# Designing an antibody Fv against a plasmid stabilization system protein

Target, a plasmid stabilization system protein from Bacteria candidate phyla: MYQIILEKKVQKFLLKHKGQPLVAQFRQALTQLALNPYQNNLDIKILVGLPHSYRLRIGKWRFLYEIIDEKIIINFFDAGAR

Starting Fv, numbered sequentially along each chain: VH: QVQLQESGPGLVAPSQSLSITCTVSGFSLTSSVMNWVRQPPGKGLEWLGMIGYDGKTYYNSALKSRLSISKDNSKSQVFLKMNSLHTDDTARYYCARLTATSLMYWGQGTTLTVSS VL: DIVLTQSPASLSASVGETVTITCRASGNLYGNAAWYQQKQGKSPQLLVYYSFFLEDGVPSRFSGSGSGTQYSLKINSLQPDDFGSYYCQHVNLSPFTFGGGTKLEIK

In silico complex, binder last:
Amino acid sequence: MYQIILEKKVQKFLLKHKGQPLVAQFRQALTQLALNPYQNNLDIKILVGLPHSYRLRIGKWRFLYEIIDEKIIINFFDAGAR
Amino acid sequence: QVQLQESGPGLVAPSQSLSITCTVSGFSLTSSVMNWVRQPPGKGLEWLGMIGYDGKTYYNSALKSRLSISKDNSKSQVFLKMNSLHTDDTARYYCARLTATSLMYWGQGTTLTVSS
Amino acid sequence: DIVLTQSPASLSASVGETVTITCRASGNLYGNAAWYQQKQGKSPQLLVYYSFFLEDGVPSRFSGSGSGTQYSLKINSLQPDDFGSYYCQHVNLSPFTFGGGTKLEIK
Repeated sequence: MYQIILEKKVQKFLLKHKGQPLVAQFRQALTQLALNPYQNNLDIKILVGLPHSYRLRIGKWRFLYEIIDEKIIINFFDAGAR
Repeated sequence: QVQLQESGPGLVAPSQSLSITCTVSGFSLTSSVMNWVRQPPGKGLEWLGMIGYDGKTYYNSALKSRLSISKDNSKSQVFLKMNSLHTDDTARYYCARLTATSLMYWGQGTTLTVSS
Repeated sequence: DIVLTQSPASLSASVGETVTITCRASGNLYGNAAWYQQKQGKSPQLLVYYSFFLEDGVPSRFSGSGSGTQYSLKINSLQPDDFGSYYCQHVNLSPFTFGGGTKLEIK
């Protein structure tokens, strides 16, 4: 059960797209990640060259995050179109 | 359309056990995190616990020894069981669906009265 | 467990006024705070999630803010329909706890 942190770039992206179906899909994905970031059915890839960093894909959008296991934190630091 | 409906016994004697069922529709329990919340008459909201999509359970630390949450994915049902009831357990009991940062969908709640 | 101290416990205000309700946490929530409105006899309804996002259908006169341990709900231009109780909640770490509530009464 991980804590979700959204950095400002991600917050701004979600605000820009408020009300769109992909925002609801992202919120659902966060629920799954918070419970188990390593075993889920989400479209996730490991980011090469960044430790403990991952890409979540929601439709044509992508969200970059890192997992800080010692603090039980998932930190989303980037969002955008692919 | 998302719907949540609680059902329970209404009236139970002290020291007995409670079983409340939350029946859901419009979404799958296999991808959902379900919560139980209660509200004593005239008082605030108290989180009781939750069950994840994988079946893991989390409980209010003060009530943990008396609570059990389970589910049946195929029947779209979530269950709350509470043992050793006290009159202080008199409350309206809600089920609610967690969306990462909030309880987005709530049932109407069902009232439990614990009285001798 | 994180304790949420909500203030004021009750508030009377006139239609058209602006009110602010605060929620102080005993530990950092990292923005994982939600606000609910509950009208008498009804289930709670989500207003704000992740401290500042308005749920779809919530009027823009509602706004949330805060970070760390301090969070607020602001209601501009208060309407008769805004009468009821308001609760903050954290969804940061289990157990998830609620503030004690604020009862908003129209003068």

All structures and outcomes here are model predictions, untested by experiment.

## CDR-H2, CDR-H3 and CDR-L2

What happens when the starting design, the first template, receives VH G52->D in CDR-H2 and VL E55->R in CDR-L2?

Result: The variant scores far below the template. VL E55 forms a salt bridge with target R27, while VH G52 grazes target L35. The variant has no reliable pose. Repulsion between arginines or crowding by aspartate could be responsible.

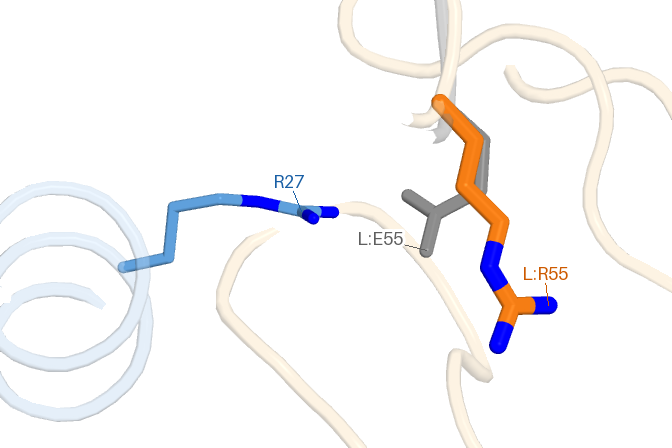
VL E55->R beside target R27, with the old side chain gray, the new one orange and target residues blue. Throughout, dashed lines are the polar contacts of just the one model drawn; the text goes by what most predictions agree on, which may be fewer bonds.

How does VH T101->F in CDR-H3 fare?

Result: Predicted affinity increases, and this variant becomes the template. Threonine makes no steady contact, whereas phenylalanine reaches target I4, L6 and L30, probably gaining by covering this hydrophobic patch. VH A100 also gains backbone hydrogen bonding to target R27, though VL Y50 loses contact with target Q11.

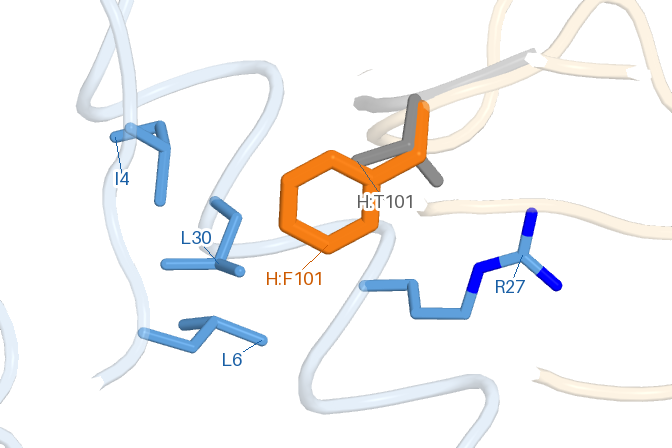
VH T101->F with target I4, L6, R27 and L30.

Does VL L54->I in CDR-L2 matter?

Result: The score is essentially unchanged, so the template stays. Both isomers only brush target K18, leaving their different branching little to affect.

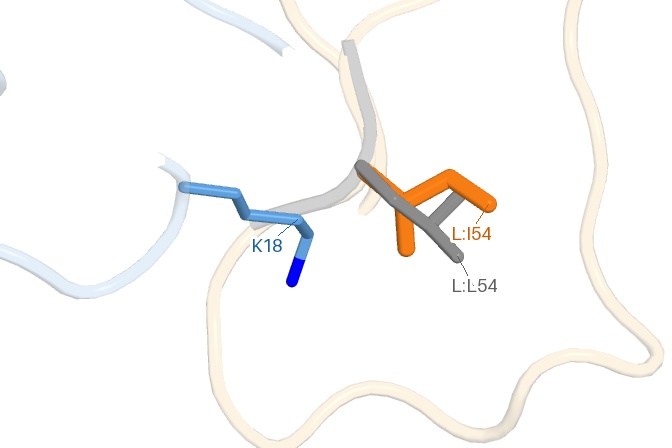
VL L54->I with target K18.

## CDR-L3 and the surrounding loops

What does VL N92->S in CDR-L3 do?

Result: The variant scores level with the template and is not kept. Both small polar residues rest against target Q3, so the amide seems dispensable.

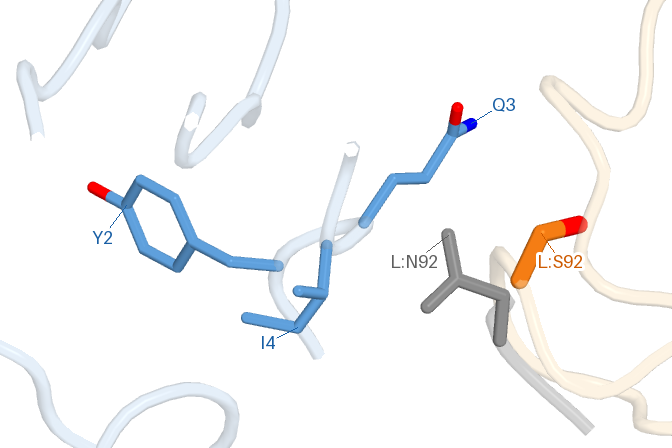
VL N92->S with target Y2, Q3 and I4.

And VL N92->L?

Result: This swap is expected to hurt. Leucine still touches target Q3, but the VL D56 salt bridge to target K18 disappears, and VH V33 replaces VH Y58 against target L35. A hydrophobic side chain may suit the polar glutamine less well, subtly shifting the pose.

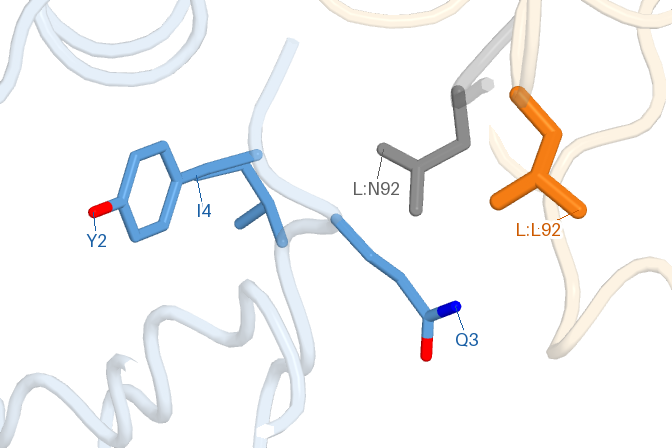
VL N92->L with target Y2, Q3 and I4.

What follows from VH S31->I in CDR-H1 plus VL F53->E in CDR-L2?

Result: The modelled interaction gets much weaker. VH S31 only skims target Q32, but VL F53 lies against target Q11, L14 and L15. No dependable pose emerges. Placing a charge against those leucines is the likelier cause, although neither swap is tested alone.

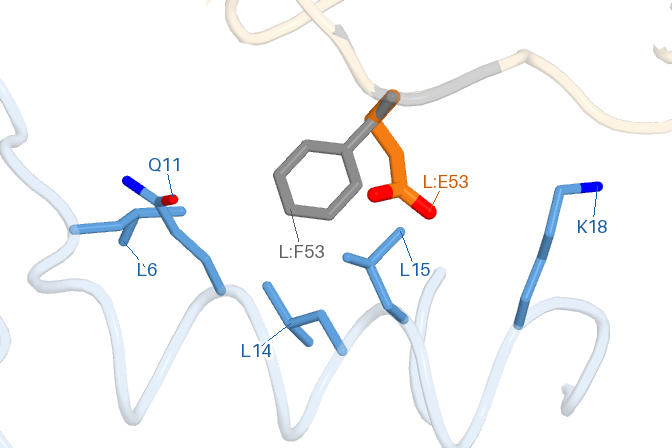
VL F53->E, overlaid on the template's pose, with target L6, Q11, L14, L15 and K18.

Does VL L93->I in CDR-L3 make a difference?

Result: Predicted affinity holds steady, and the template is retained. A glancing contact with target M1 becomes one with target Q3, and VL Y50 regains target Q11. This position appears peripheral.

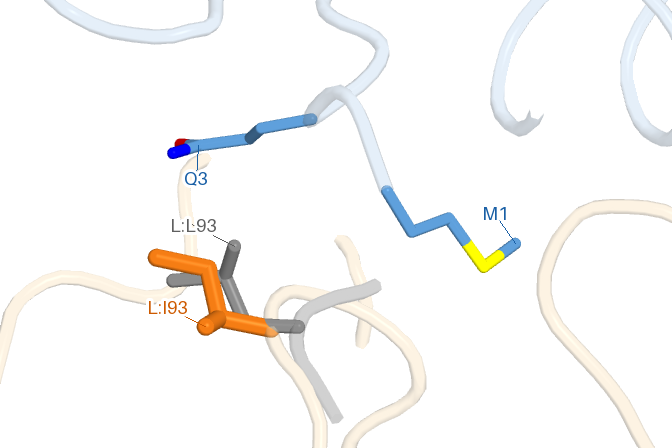
VL L93->I with target M1 and Q3.

How does VH A100->S in CDR-H3 combine with VL D56->Q in CDR-L2?

Result: The pair is far inferior by the score. VH A100 nestles against target R27 and L30, its backbone hydrogen-bonding to target R27 and T31, while VL D56 pairs with target K18. The variant cannot be placed confidently. A hydroxyl may fit that snug site poorly, and glutamine cannot form the salt bridge.

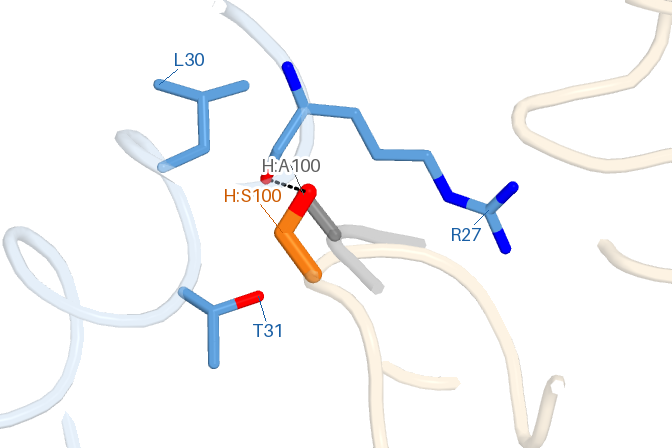
VH A100->S with target R27, L30 and T31.

## Across the VL loops and framework

What about VL N32->R, F52->L and L93->S, one swap in each VL loop?

Result: Predicted affinity decreases sharply, and the pose becomes uncertain. In the template, VL F52 contacts target Q11, while VL N32 and L93 lightly touch target I4 and M1, respectively. Arginine may be too bulky beside the target strand, but these modest contacts do not identify the cause.

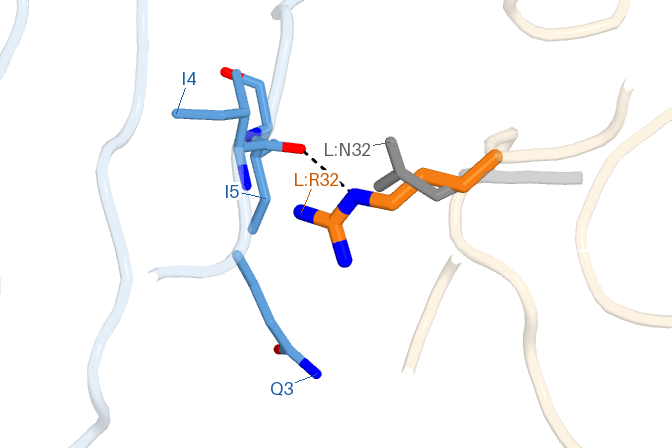
VL N32->R with target Q3, I4 and I5.

How do VH Y58->S in CDR-H2, VL Y49->E in the framework and VL Y50->H in CDR-L2 fare together?

Result: They score far below the template. VL E49 gains a salt bridge to target R27, but VH S58 loses target L35, and VL H50 touches target L6 without tyrosine's hydrogen bond to its backbone. VH V33 and Y53 also let go of target T31 and Q32, respectively. One new charge pair apparently cannot offset these losses.

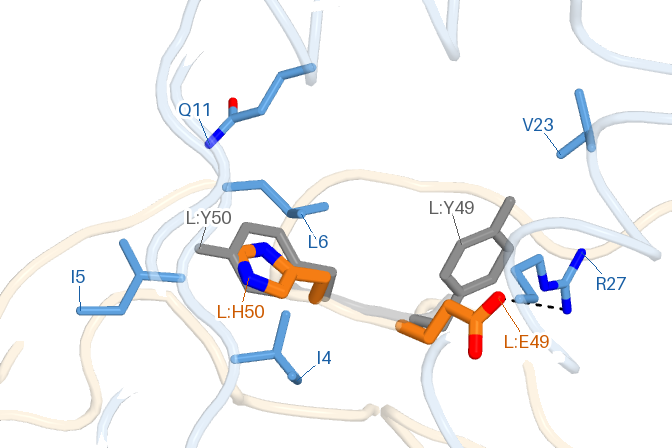
VL Y50->H and Y49->E with target I4, I5, L6, Q11, V23 and R27.

What happens with VL Y30->E, Y50->N and F96->P, spanning the three VL loops?

Result: The swaps are expected to hurt badly, and no trustworthy pose remains. They remove rings that contact the target's N-terminal stretch: VL Y30 at Q3 and I5, VL Y50 at L6, and VL F96 at M1. Losing so much packing at once, along with the VL Y50 hydrogen bond, is a plausible explanation.

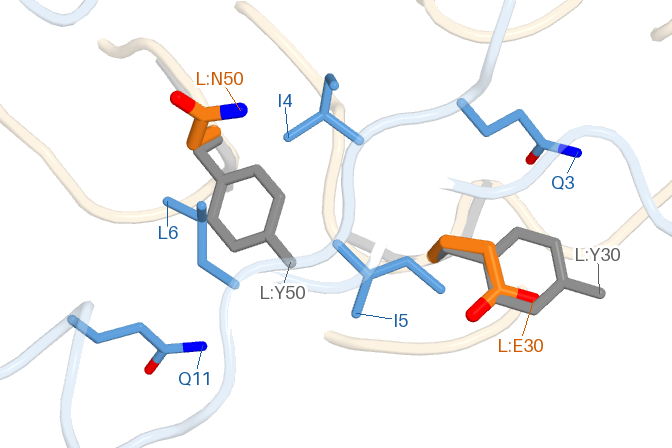
VL Y50->N and Y30->E, overlaid on the template's pose, with target Q3, I4, I5, L6 and Q11.

## CDR-H3 and its VL neighbours

What is the effect of VH T99->D in CDR-H3?

Result: The variant is superior by the score and becomes the template. Threonine rests on target R27, whereas aspartate only grazes target R27, Q28 and T31, and VH A100 loses its hydrogen bonding to that arginine. The contacts do not explain the gain, though longer-range attraction to target R27 might.

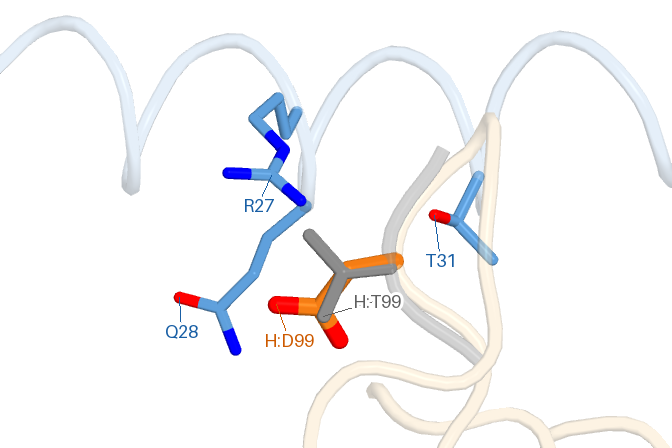
VH T99->D with target R27, Q28 and T31.

What comes of VH M104->R in CDR-H3 with VL Y30->N in CDR-L1?

Result: The modelled interaction gets stronger, and both swaps are carried forward. VL N30 keeps contact with target Q3 and I5 and adds a hydrogen bond to the glutamine. VH R104 presses against target R27, which methionine only brushed, despite their like charges. That target arginine trades a VL E55 salt bridge and a VH S102 hydrogen bond for equivalents with VH D99 and VL Y49. Nearby VH D99 may ease the repulsion, but neither swap can be credited alone.

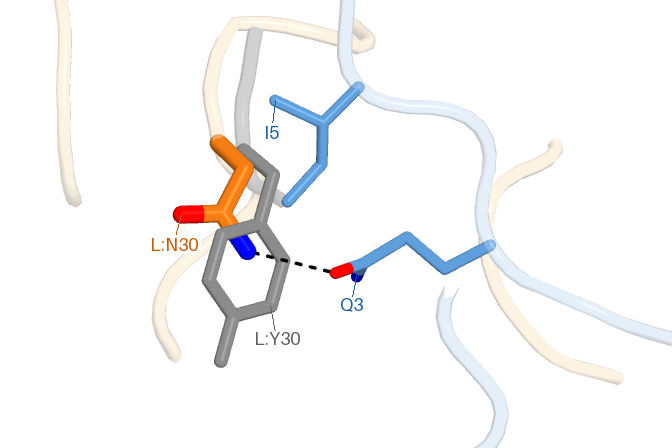
VL Y30->N with target Q3 and I5.

How does VH L98->F in CDR-H3 fare with VL N92->S and F96->Y in CDR-L3?

Result: This variant scores above the template and replaces it. VH F98, like leucine, contacts target M1 and T31. VL S92 still touches target Q3 but lacks the hydrogen bond asparagine makes in this template, and VL Y96 eases away from target M1. VH V33 and Y58 now reach target M1, and VH D54 reaches target L35. Fuller enclosure of the methionine may explain the gain. The serine swap was neutral earlier, hinting that the aromatic swaps matter more.

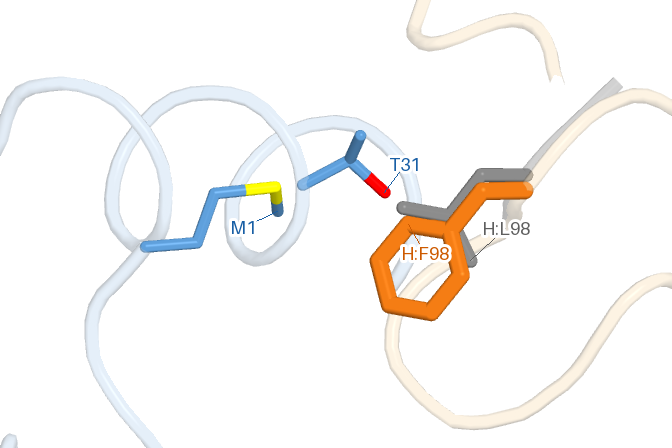
VH L98->F with target M1 and T31.

What about VH F98->G in CDR-H3, VL Y49->F in the framework and VL F53->Y in CDR-L2?

Result: Predicted affinity decreases, so the template stands. Glycine gives up target M1 and T31, and VL F49 loses the hydrogen bond to target R27, which returns to VL E55 and VH S102. VL Y53 trades target Q11 for K18 and V23 and hydrogen-bonds to the target L14 backbone. Those gains probably fail to repay the lost packing and a more flexible CDR-H3.

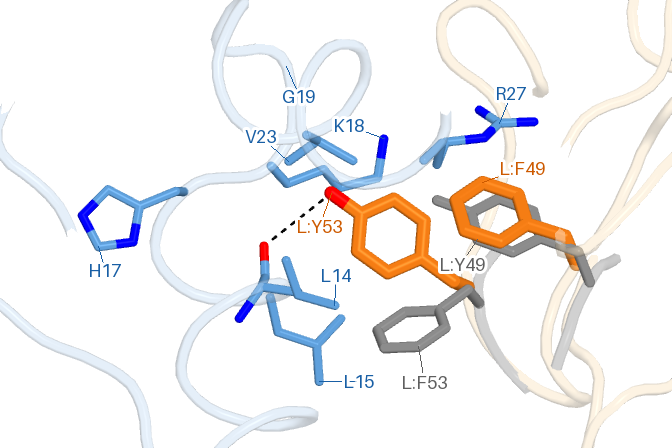
VL F53->Y and Y49->F with target L14, L15, H17, K18, G19, V23 and R27.

## What the predictions favor

The best design carries VH L98->F, T99->D, T101->F and M104->R with VL Y30->N, N92->S and F96->Y. It scores far above the start, with a confidently modelled interface.

Final sequence: VH: QVQLQESGPGLVAPSQSLSITCTVSGFSLTSSVMNWVRQPPGKGLEWLGMIGYDGKTYYNSALKSRLSISKDNSKSQVFLKMNSLHTDDTARYYCARFDAFSLRYWGQGTTLTVSS VL: DIVLTQSPASLSASVGETVTITCRASGNLNGNAAWYQQKQGKSPQLLVYYSFFLEDGVPSRFSGSGSGTQYSLKINSLQPDDFGSYYCQHVSLSPYTFGGGTKLEIK

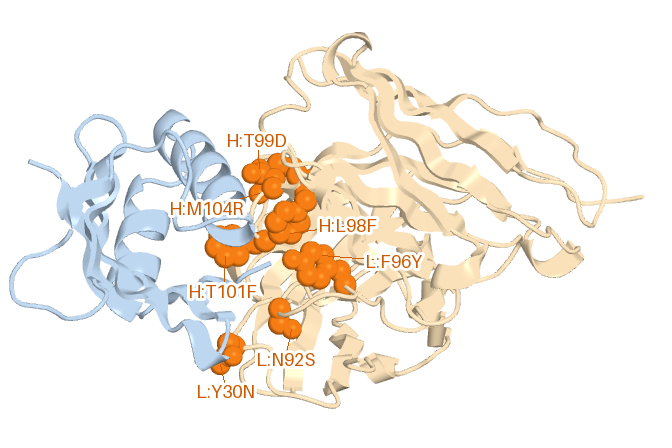
The final complex, with the target pale blue, the binder pale orange and side chains that differ from the start as orange spheres.

The predictions favor an aromatic at VH 101 against target I4, L6 and L30, and an acid at VH 99 near target R27. Each helps as a single swap.

Combined swaps suggest, less firmly, keeping bulk at VH 98 and Y58 around target M1, alanine at VH 100, and a ring at VL 53 over target L14 and L15. They also support hydrogen bonds from VL N30, Y49 and Y50 to target Q3, R27 and the L6 backbone, respectively, and VL D56 opposite target K18. VL 92 suits a small polar residue, while VL 54 and 93 accept leucine or isoleucine.

The changes to avoid, by these predictions, are leucine at VL 92, charge against the target's leucines, and removing several contacting rings at once.